# Editing a minibinder against an McjB C-terminal domain protein

The target is a Microcin J25-processing protein McjB C-terminal domain-containing protein from Bacillales.

Target sequence: MKKERHSTDREYFTTIHAFVRMMLLNNEFEEAYENIAIHLFPLYASAGQRRAGNIDTYELEQYGKHLYALDEDDHLITSCVSIALTIQSVLFSSGCNADLLIGVKKIDDKLFSHAWVQLENGVSIDPNNKNKDLKVLQTYNMTDYAERWVLSLV

Starting minibinder: MPEKLRKSLKEIREELKKAIKKVKQNKQEKELYRSLQRLAEKADKGETGPEAIEQIIILFRVFRKYADEGDVAESIDDDDDDTKRKKAKRFF

In silico complex, binder last:
Amino acid sequence: MKKERHSTDREYFTTIHAFVRMMLLNNEFEEAYENIAIHLFPLYASAGQRRAGNIDTYELEQYGKHLYALDEDDHLITSCVSIALTIQSVLFSSGCNADLLIGVKKIDDKLFSHAWVQLENGVSIDPNNKNKDLKVLQTYNMTDYAERWVLSLV
Amino acid sequence: MPEKLRKSLKEIREELKKAIKKVKQNKQEKELYRSLQRLAEKADKGETGPEAIEQIIILFRVFRKYADEGDVAESIDDDDDDTKRKKAKRFF
Repeated sequence: MKKERHSTDREYFTTIHAFVRMMLLNNEFEEAYENIAIHLFPLYASAGQRRAGNIDTYELEQYGKHLYALDEDDHLITSCVSIALTIQSVLFSSGCNADLLIGVKKIDDKLFSHAWVQLENGVSIDPNNKNKDLKVLQTYNMTDYAERWVLSLV
Repeated sequence: MPEKLRKSLKEIREELKKAIKKVKQNKQEKELYRSLQRLAEKADKGETGPEAIEQIIILFRVFRKYADEGDVAESIDDDDDDTKRKKAKRFF
């Protein structure tokens, strides 16, 4: 049975993106990532299983494509890391666990690097389709911060 | 709409007006509050689903707590936007 997927409001996506940008701009990546995971954990916990697996991932990909298409002086808006992390953050805040992948490949003795999202079922979300033939060097998952989130609840 | 959720939205929208006025020196925090304000306005008009209201409430508590504890302030606009763009280039 084909059922309606849960839609993500564009302003919600924009709000999470603003939060991601604020964290990335003011922190080193690892610290920014931990902060995002811990701050969004209450939303993940609140979502439960009702929304997991039903979120419209095509819609999120289209929102990401829009960010890539912007011609802004603030390159963080169009950066592959900020866009992928925003998609992961929206998924997480809706109860859907996913990985952020950082991959590389060598092109003419130069290193090309890219970031995208991979769902638990193995499907990738990469709005600009640059993830083909990359070697994954780093994988980030927000549920790894569950203990740190629990400890922050005082 | 349940009355409890409408009261919560009203309080959040009022607090956002205050926060936006207070934070005029911190561009990123102001943009965050303005974005949340637009989302709350859409929810009040019924243009989002009912689950969005609970998400807005949680986001507001999280963002306010973070800003009140001062880590957002480390992005203080001592420097212009050019410095912030240079930091951002490190993320690809």

All structures and outcomes here are computed predictions, with no measured affinities behind them.

## Lys89Leu

Lys89, in the binder's tail loop, rests against target His75. The Lys89Leu mutant underperforms in silico, so the starting design remains the template, the best design so far. Leucine finds no lasting partner, perhaps because it lacks lysine's reach.

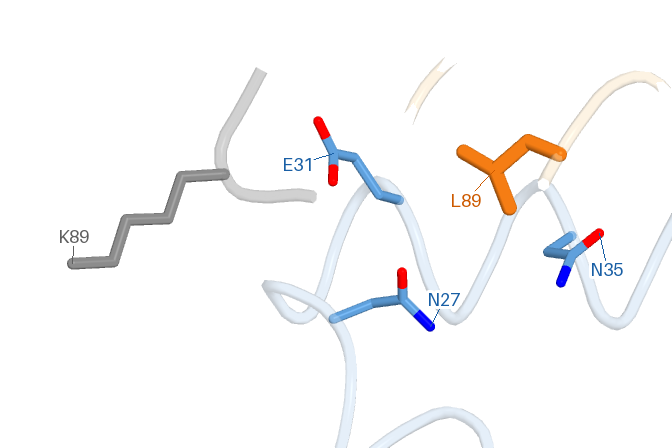
Lys89Leu, with the old side chain in gray, the new one in orange and target Asn27, Glu31 and Asn35 in blue. These views use one predicted model apiece and draw its polar contacts as dashes; only those that persist from model to model count as bonds in the text.

## Phe92Leu

The binder's last residue, Phe92, lies against target Cys80, Val81 and Ser113. Leucine here reduces predicted binding. Those contacts disappear and the binder shifts, suggesting that the smaller side chain cannot replace the ring in this pose.

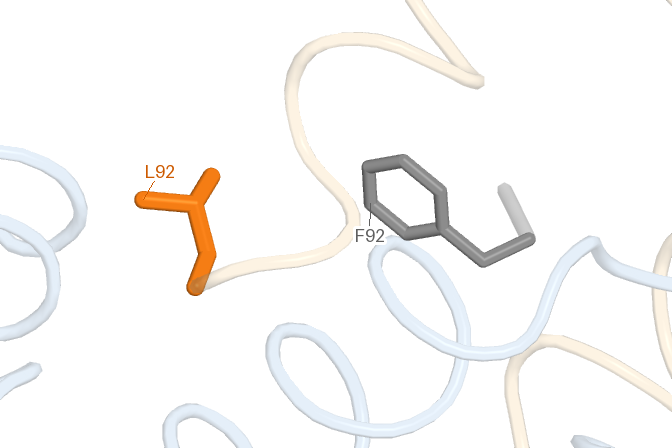
Phe92Leu, with no target residue near enough to draw.

## Leu59Ala

Leu59, on binder helix 3, packs against target Tyr12 and Ile16. The alanine mutant is expected to be a much weaker binder. No reliable binding arrangement emerges, probably because a methyl group leaves this hydrophobic site unfilled.

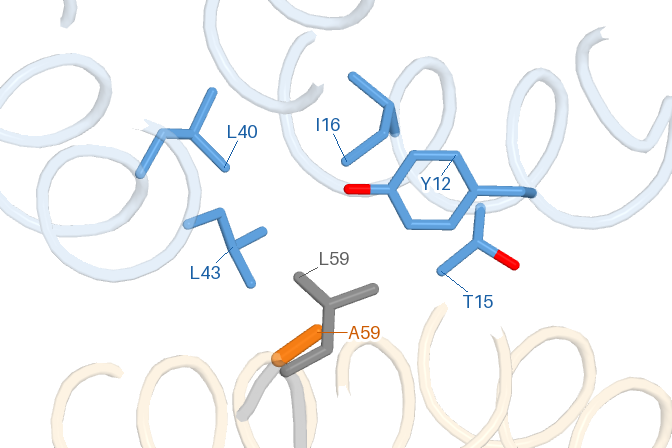
Leu59Ala beside target Tyr12, Thr15, Ile16, Leu40 and Leu43.

## Lys30His

Lys30, on binder helix 2, has no persistent contact with the target. Lys30His is superior by the score and becomes the template. Histidine makes no steady contact either, so the benefit seems indirect. The binder repositions: its Leu39 reaches target Asp9, its Val62 meets Phe19 and its Glu54 hydrogen-bonds to Ser46, although its Tyr66 leaves His39.

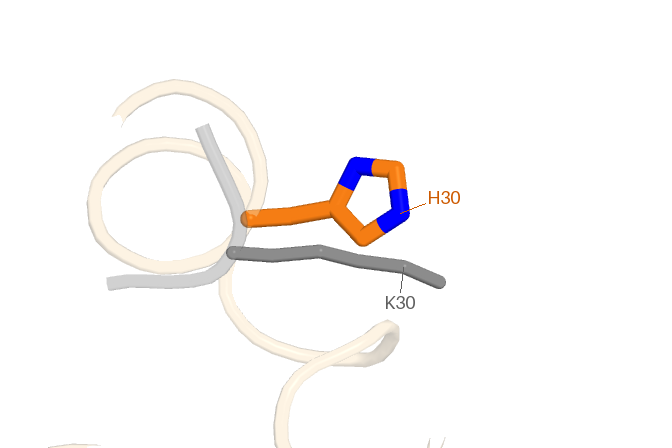
Lys30His, with no target residue within drawing range.

## Leu32Ser

Leu32, on binder helix 2, covers target Ala18, Phe19 and Met22. With serine, predicted binding is reduced. The new residue only grazes Ala18 and Met22, and binder Glu31 loses its salt bridge to target Arg21. A small polar group appears ill suited to this nonpolar patch.

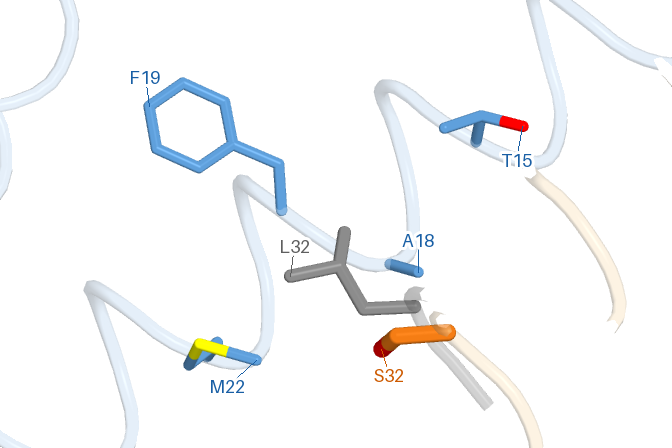
Leu32Ser beside target Thr15, Ala18, Phe19 and Met22.

## Leu32Val

Valine now replaces the same binder leucine over target Ala18, Phe19 and Met22. This mutant outperforms the template in silico and is carried forward. Valine keeps all three partners, and in the shifted pose binder Glu31 reaches target Ala18 while binder Tyr66 regains His39. The site seems to need hydrophobic coverage, but not leucine's full length.

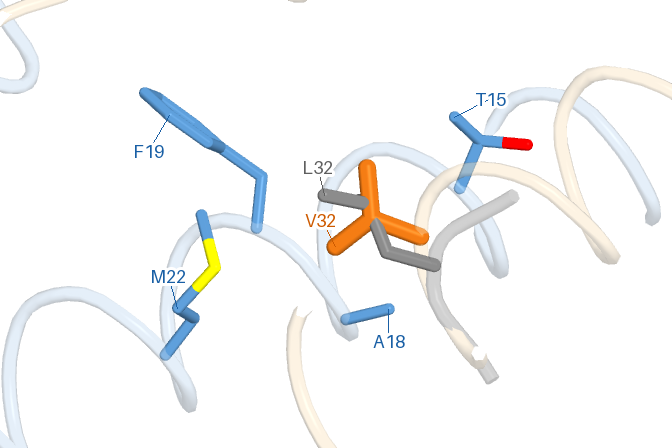
Leu32Val with target Thr15, Ala18, Phe19 and Met22.

## Glu54Leu

Glu54, on binder helix 3, hydrogen-bonds to target Ser46 and forms a salt bridge with Arg50. Glu54Leu is far inferior by the score. Leucine merely brushes target Leu43 and Ser46, and helix 2 loses contacts as the binder moves. The carboxylate probably helps hold this polar edge in place.

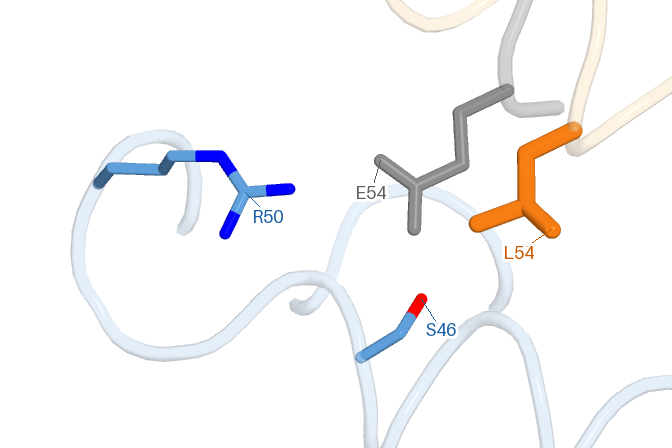
Glu54Leu beside target Ser46 and Arg50.

## Leu39Asp

Leu39, on binder helix 2, sits against target Asp9, Glu11 and Tyr12. Aspartate sharply reduces predicted binding. The complex has no dependable pose, plausibly because the edit both removes nonpolar packing and puts a negative charge beside two acidic residues.

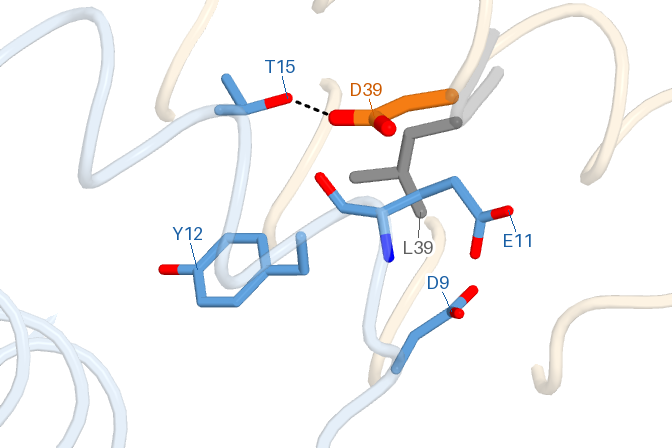
Leu39Asp among target Asp9, Glu11, Tyr12 and Thr15.

## Glu31Phe

Binder Glu31, on helix 2, touches target Ala18 and pairs with Arg21. The phenylalanine mutant underperforms badly in silico. Its ring hardly meets Ala18 and cannot form the salt bridge, while binder Val32 loses target Phe19. Charge pairing appears more useful here than hydrophobic bulk.

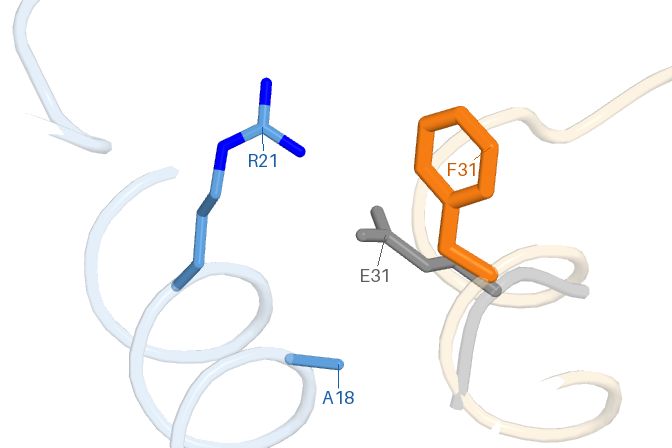
Glu31Phe next to target Ala18 and Arg21.

## Phe91Gly

In the current template, the tail residue Phe91 has no stable target contact. Phe91Gly is expected to be a weaker binder. Glycine also lacks a partner and the pose shifts; added tail flexibility may matter, but the contacts do not explain the loss.

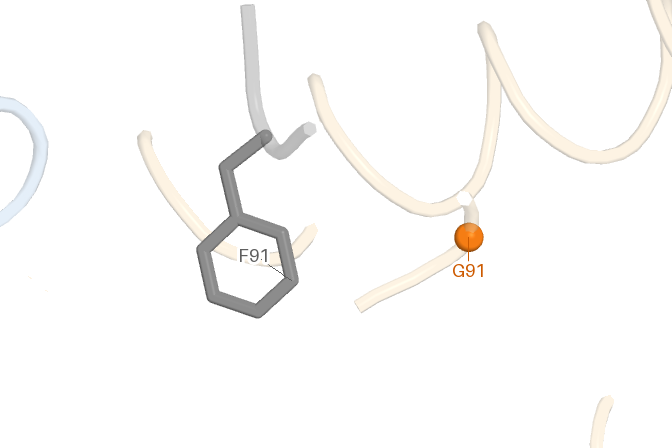
Phe91Gly, with no target residue close enough to show.

## Arg90Tyr

The neighboring binder residue, Arg90, likewise makes no lasting contact with the target. Tyrosine here is inferior by the score. The binder moves without the ring finding a partner, leaving the cause unclear.

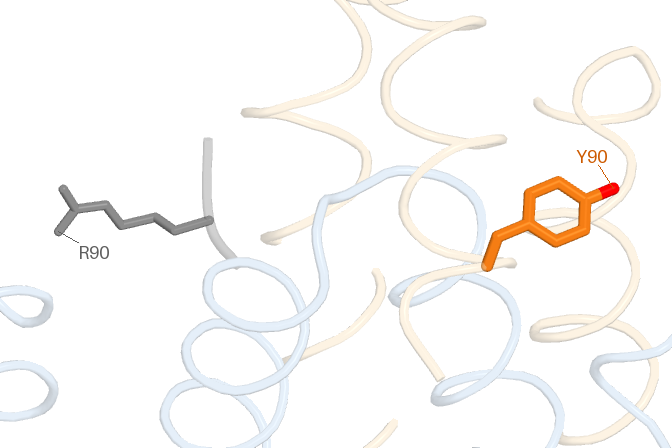
Arg90Tyr, with no target residue nearby to draw.

## Val62Ala

Val62, on binder helix 3, packs against target His39. Alanine improves predicted binding, and the mutant becomes the template. The His39 contact survives, so a methyl group seems sufficient and may fit more easily against the target helix.

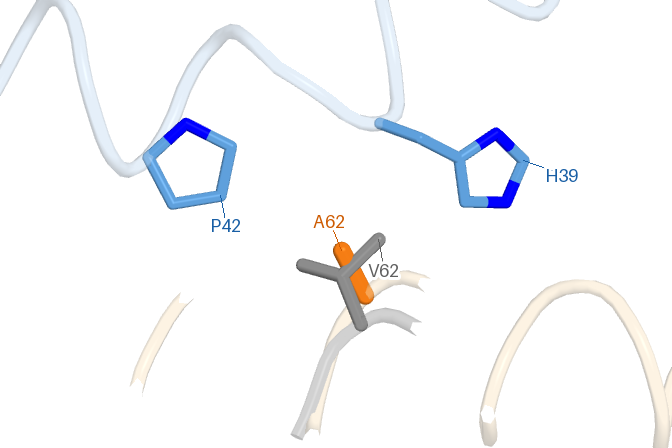
Val62Ala beside target His39 and Pro42.

## Ile58Val

One helical turn away, binder Ile58 contacts target Pro42 and Leu43. Ile58Val underperforms in silico. Valine retains both partners, but binder Tyr66 loses target His39, and binder Lys65 and Arg90 lose their polar links to target Ser152 and Glu28. The cost may lie in these changes elsewhere.

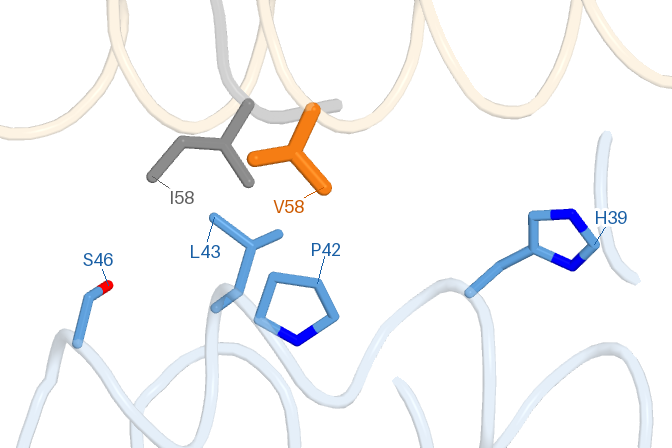
Ile58Val with target His39, Pro42, Leu43 and Ser46.

## Gln55Lys

Gln55, on binder helix 3, lies against target Tyr12 and Leu43. Lysine yields a design expected to bind more weakly. It keeps both contacts, while binder Glu51 stops packing against target Arg51. The added positive charge may disturb that pairing.

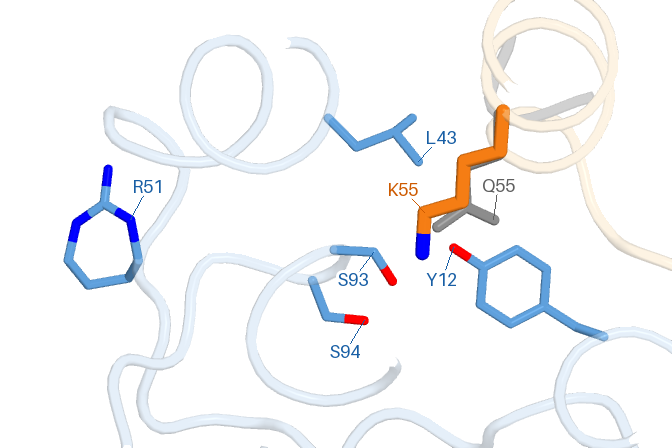
Gln55Lys near target Tyr12, Leu43, Arg51, Ser93 and Ser94.

## Tyr66Glu

Tyr66, on binder helix 3, spans target Met22, Met23 and His39. With glutamate, predicted binding is greatly reduced. The new residue keeps Met23 and His39, and hydrogen-bonds to the latter, but gives up Met22; the binder's tail also loses contacts. In this template, the hydrogen bond apparently fails to make up for the ring.

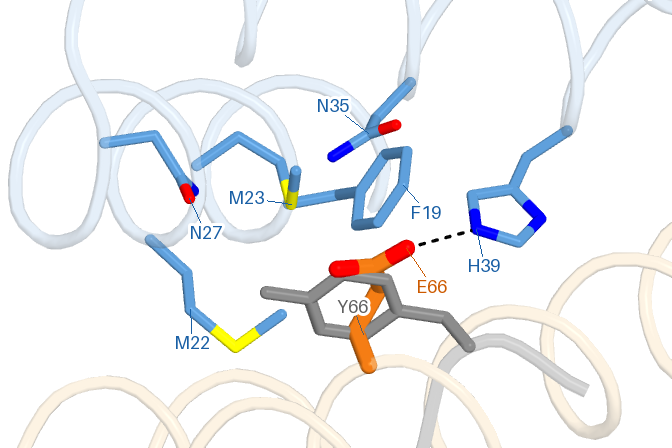
Tyr66Glu among target Phe19, Met22, Met23, Asn27, Asn35 and His39.

## Leu36Phe

Leu36, on binder helix 2, touches target Thr15. Leu36Phe is much inferior by the score. The ring still meets Thr15, but binder Glu51 loses its salt bridge to target Arg51 and binder Glu54 its hydrogen bond to Ser46. Despite some new contacts from helix 3, the extra bulk seems to unsettle the fit.

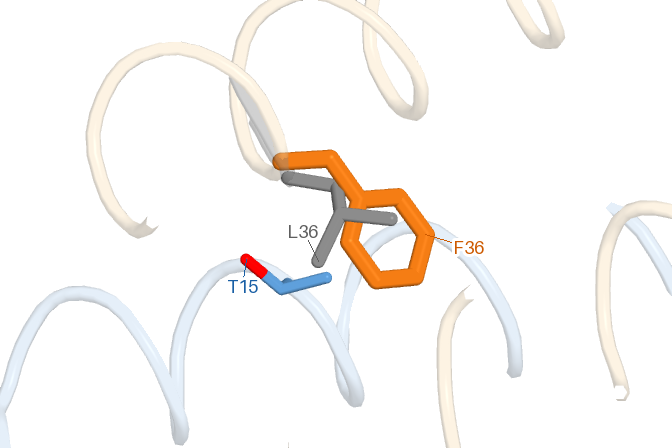
Leu36Phe against target Thr15.

## Gln55Lys/Ile58Val/Arg61Glu/Tyr66Glu

This mutant carries four edits on binder helix 3. Gln55 touches target Tyr12 and Leu43, Ile58 touches Pro42 and Leu43, and Tyr66 touches Met22, Met23 and His39, while Arg61 has no steady partner.

The combination outperforms the template in silico and replaces it. In a shifted pose, Lys55 keeps Tyr12 and Leu43, Val58 keeps only Leu43, and Glu66 rests on Met23 and hydrogen-bonds to His39. Glu61 makes no lasting contact. Binder Glu54 gains packing on target Leu43, and binder Lys65 on His39.

Three of these edits are unfavorable alone, so their effects evidently depend on context, perhaps on how the helix sits. Arg61Glu is never tested separately, and no single edit can take the credit.

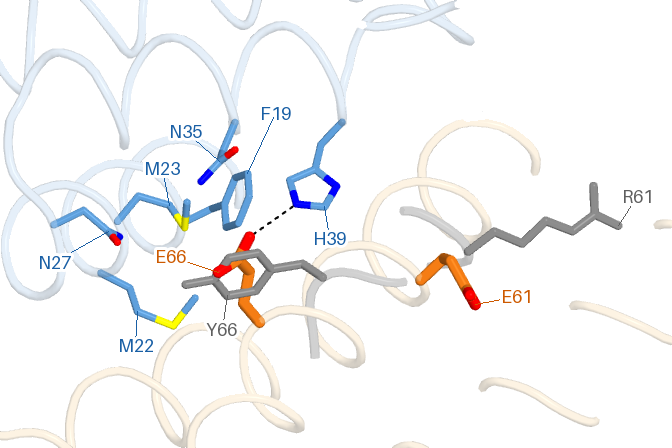
Tyr66Glu and Arg61Glu, with target Phe19, Met22, Met23, Asn27, Asn35 and His39.

## Thr83Glu

Thr83, in the binder's tail loop, has no persistent target contact. Glutamate leaves predicted binding essentially unchanged, and the template stays. The new side chain also goes unpaired, and a contact gained between binder Phe91 and target Leu24 brings no evident benefit.

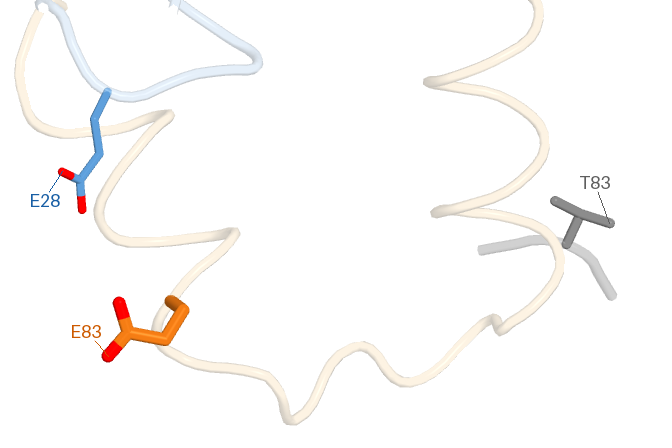
Thr83Glu near target Glu28.

## The resulting design

The best design carries Lys30His/Leu32Val/Gln55Lys/Ile58Val/Arg61Glu/Val62Ala/Tyr66Glu. It is expected to be a far stronger binder than the starting design, and its interface is predicted with confidence.

Final sequence: MPEKLRKSLKEIREELKKAIKKVKQNKQEHEVYRSLQRLAEKADKGETGPEAIEKIIVLFEAFRKEADEGDVAESIDDDDDDTKRKKAKRFF

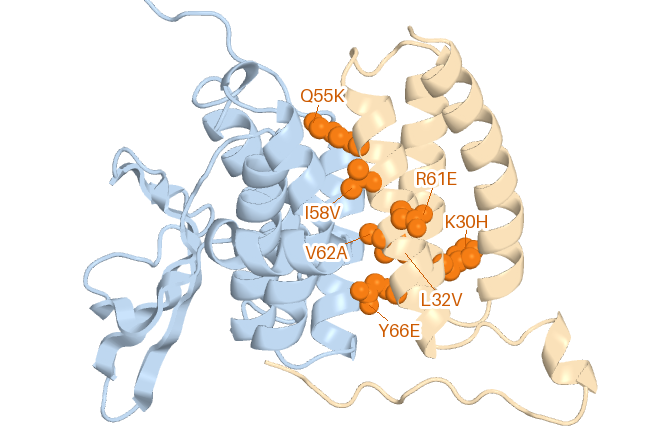
The final complex, with the target in pale blue, the binder in pale orange and side chains that differ from the start as orange spheres.

## What the target wants

The predictions favor an interface carried by binder helices 2 and 3, with hydrophobic side chains of the right size. Leu59 covers target Tyr12 and Ile16, Leu39 lies against Glu11 and Tyr12, and Leu36 meets Thr15. Valine suits binder position 32, over target Ala18 and Met22, and alanine suits position 62, against His39. Binder Ser35 hydrogen-bonds to target Thr15, and binder Phe63 packs against Thr15 and Phe19, though neither is tested by an edit.

Around this core, the favored partners are polar or charged. Binder Glu31 pairs with target Arg21, and binder Glu54 hydrogen-bonds to Ser46. The unedited binder residues Arg38 and Lys42 complement target Glu11 and Asp9. Lys55, Val58 and Glu66 are favored only as a set that includes Glu61. His30 is favored without a direct contact, and the tail has no steady place in the final interface, although edits at positions 89 to 92 score worse in earlier templates.

The predictions argue against trimming binder position 59 to alanine, placing serine at 32 or an acid at 39, enlarging 36 to phenylalanine, and exchanging the glutamates at 31 and 54 for hydrophobic side chains.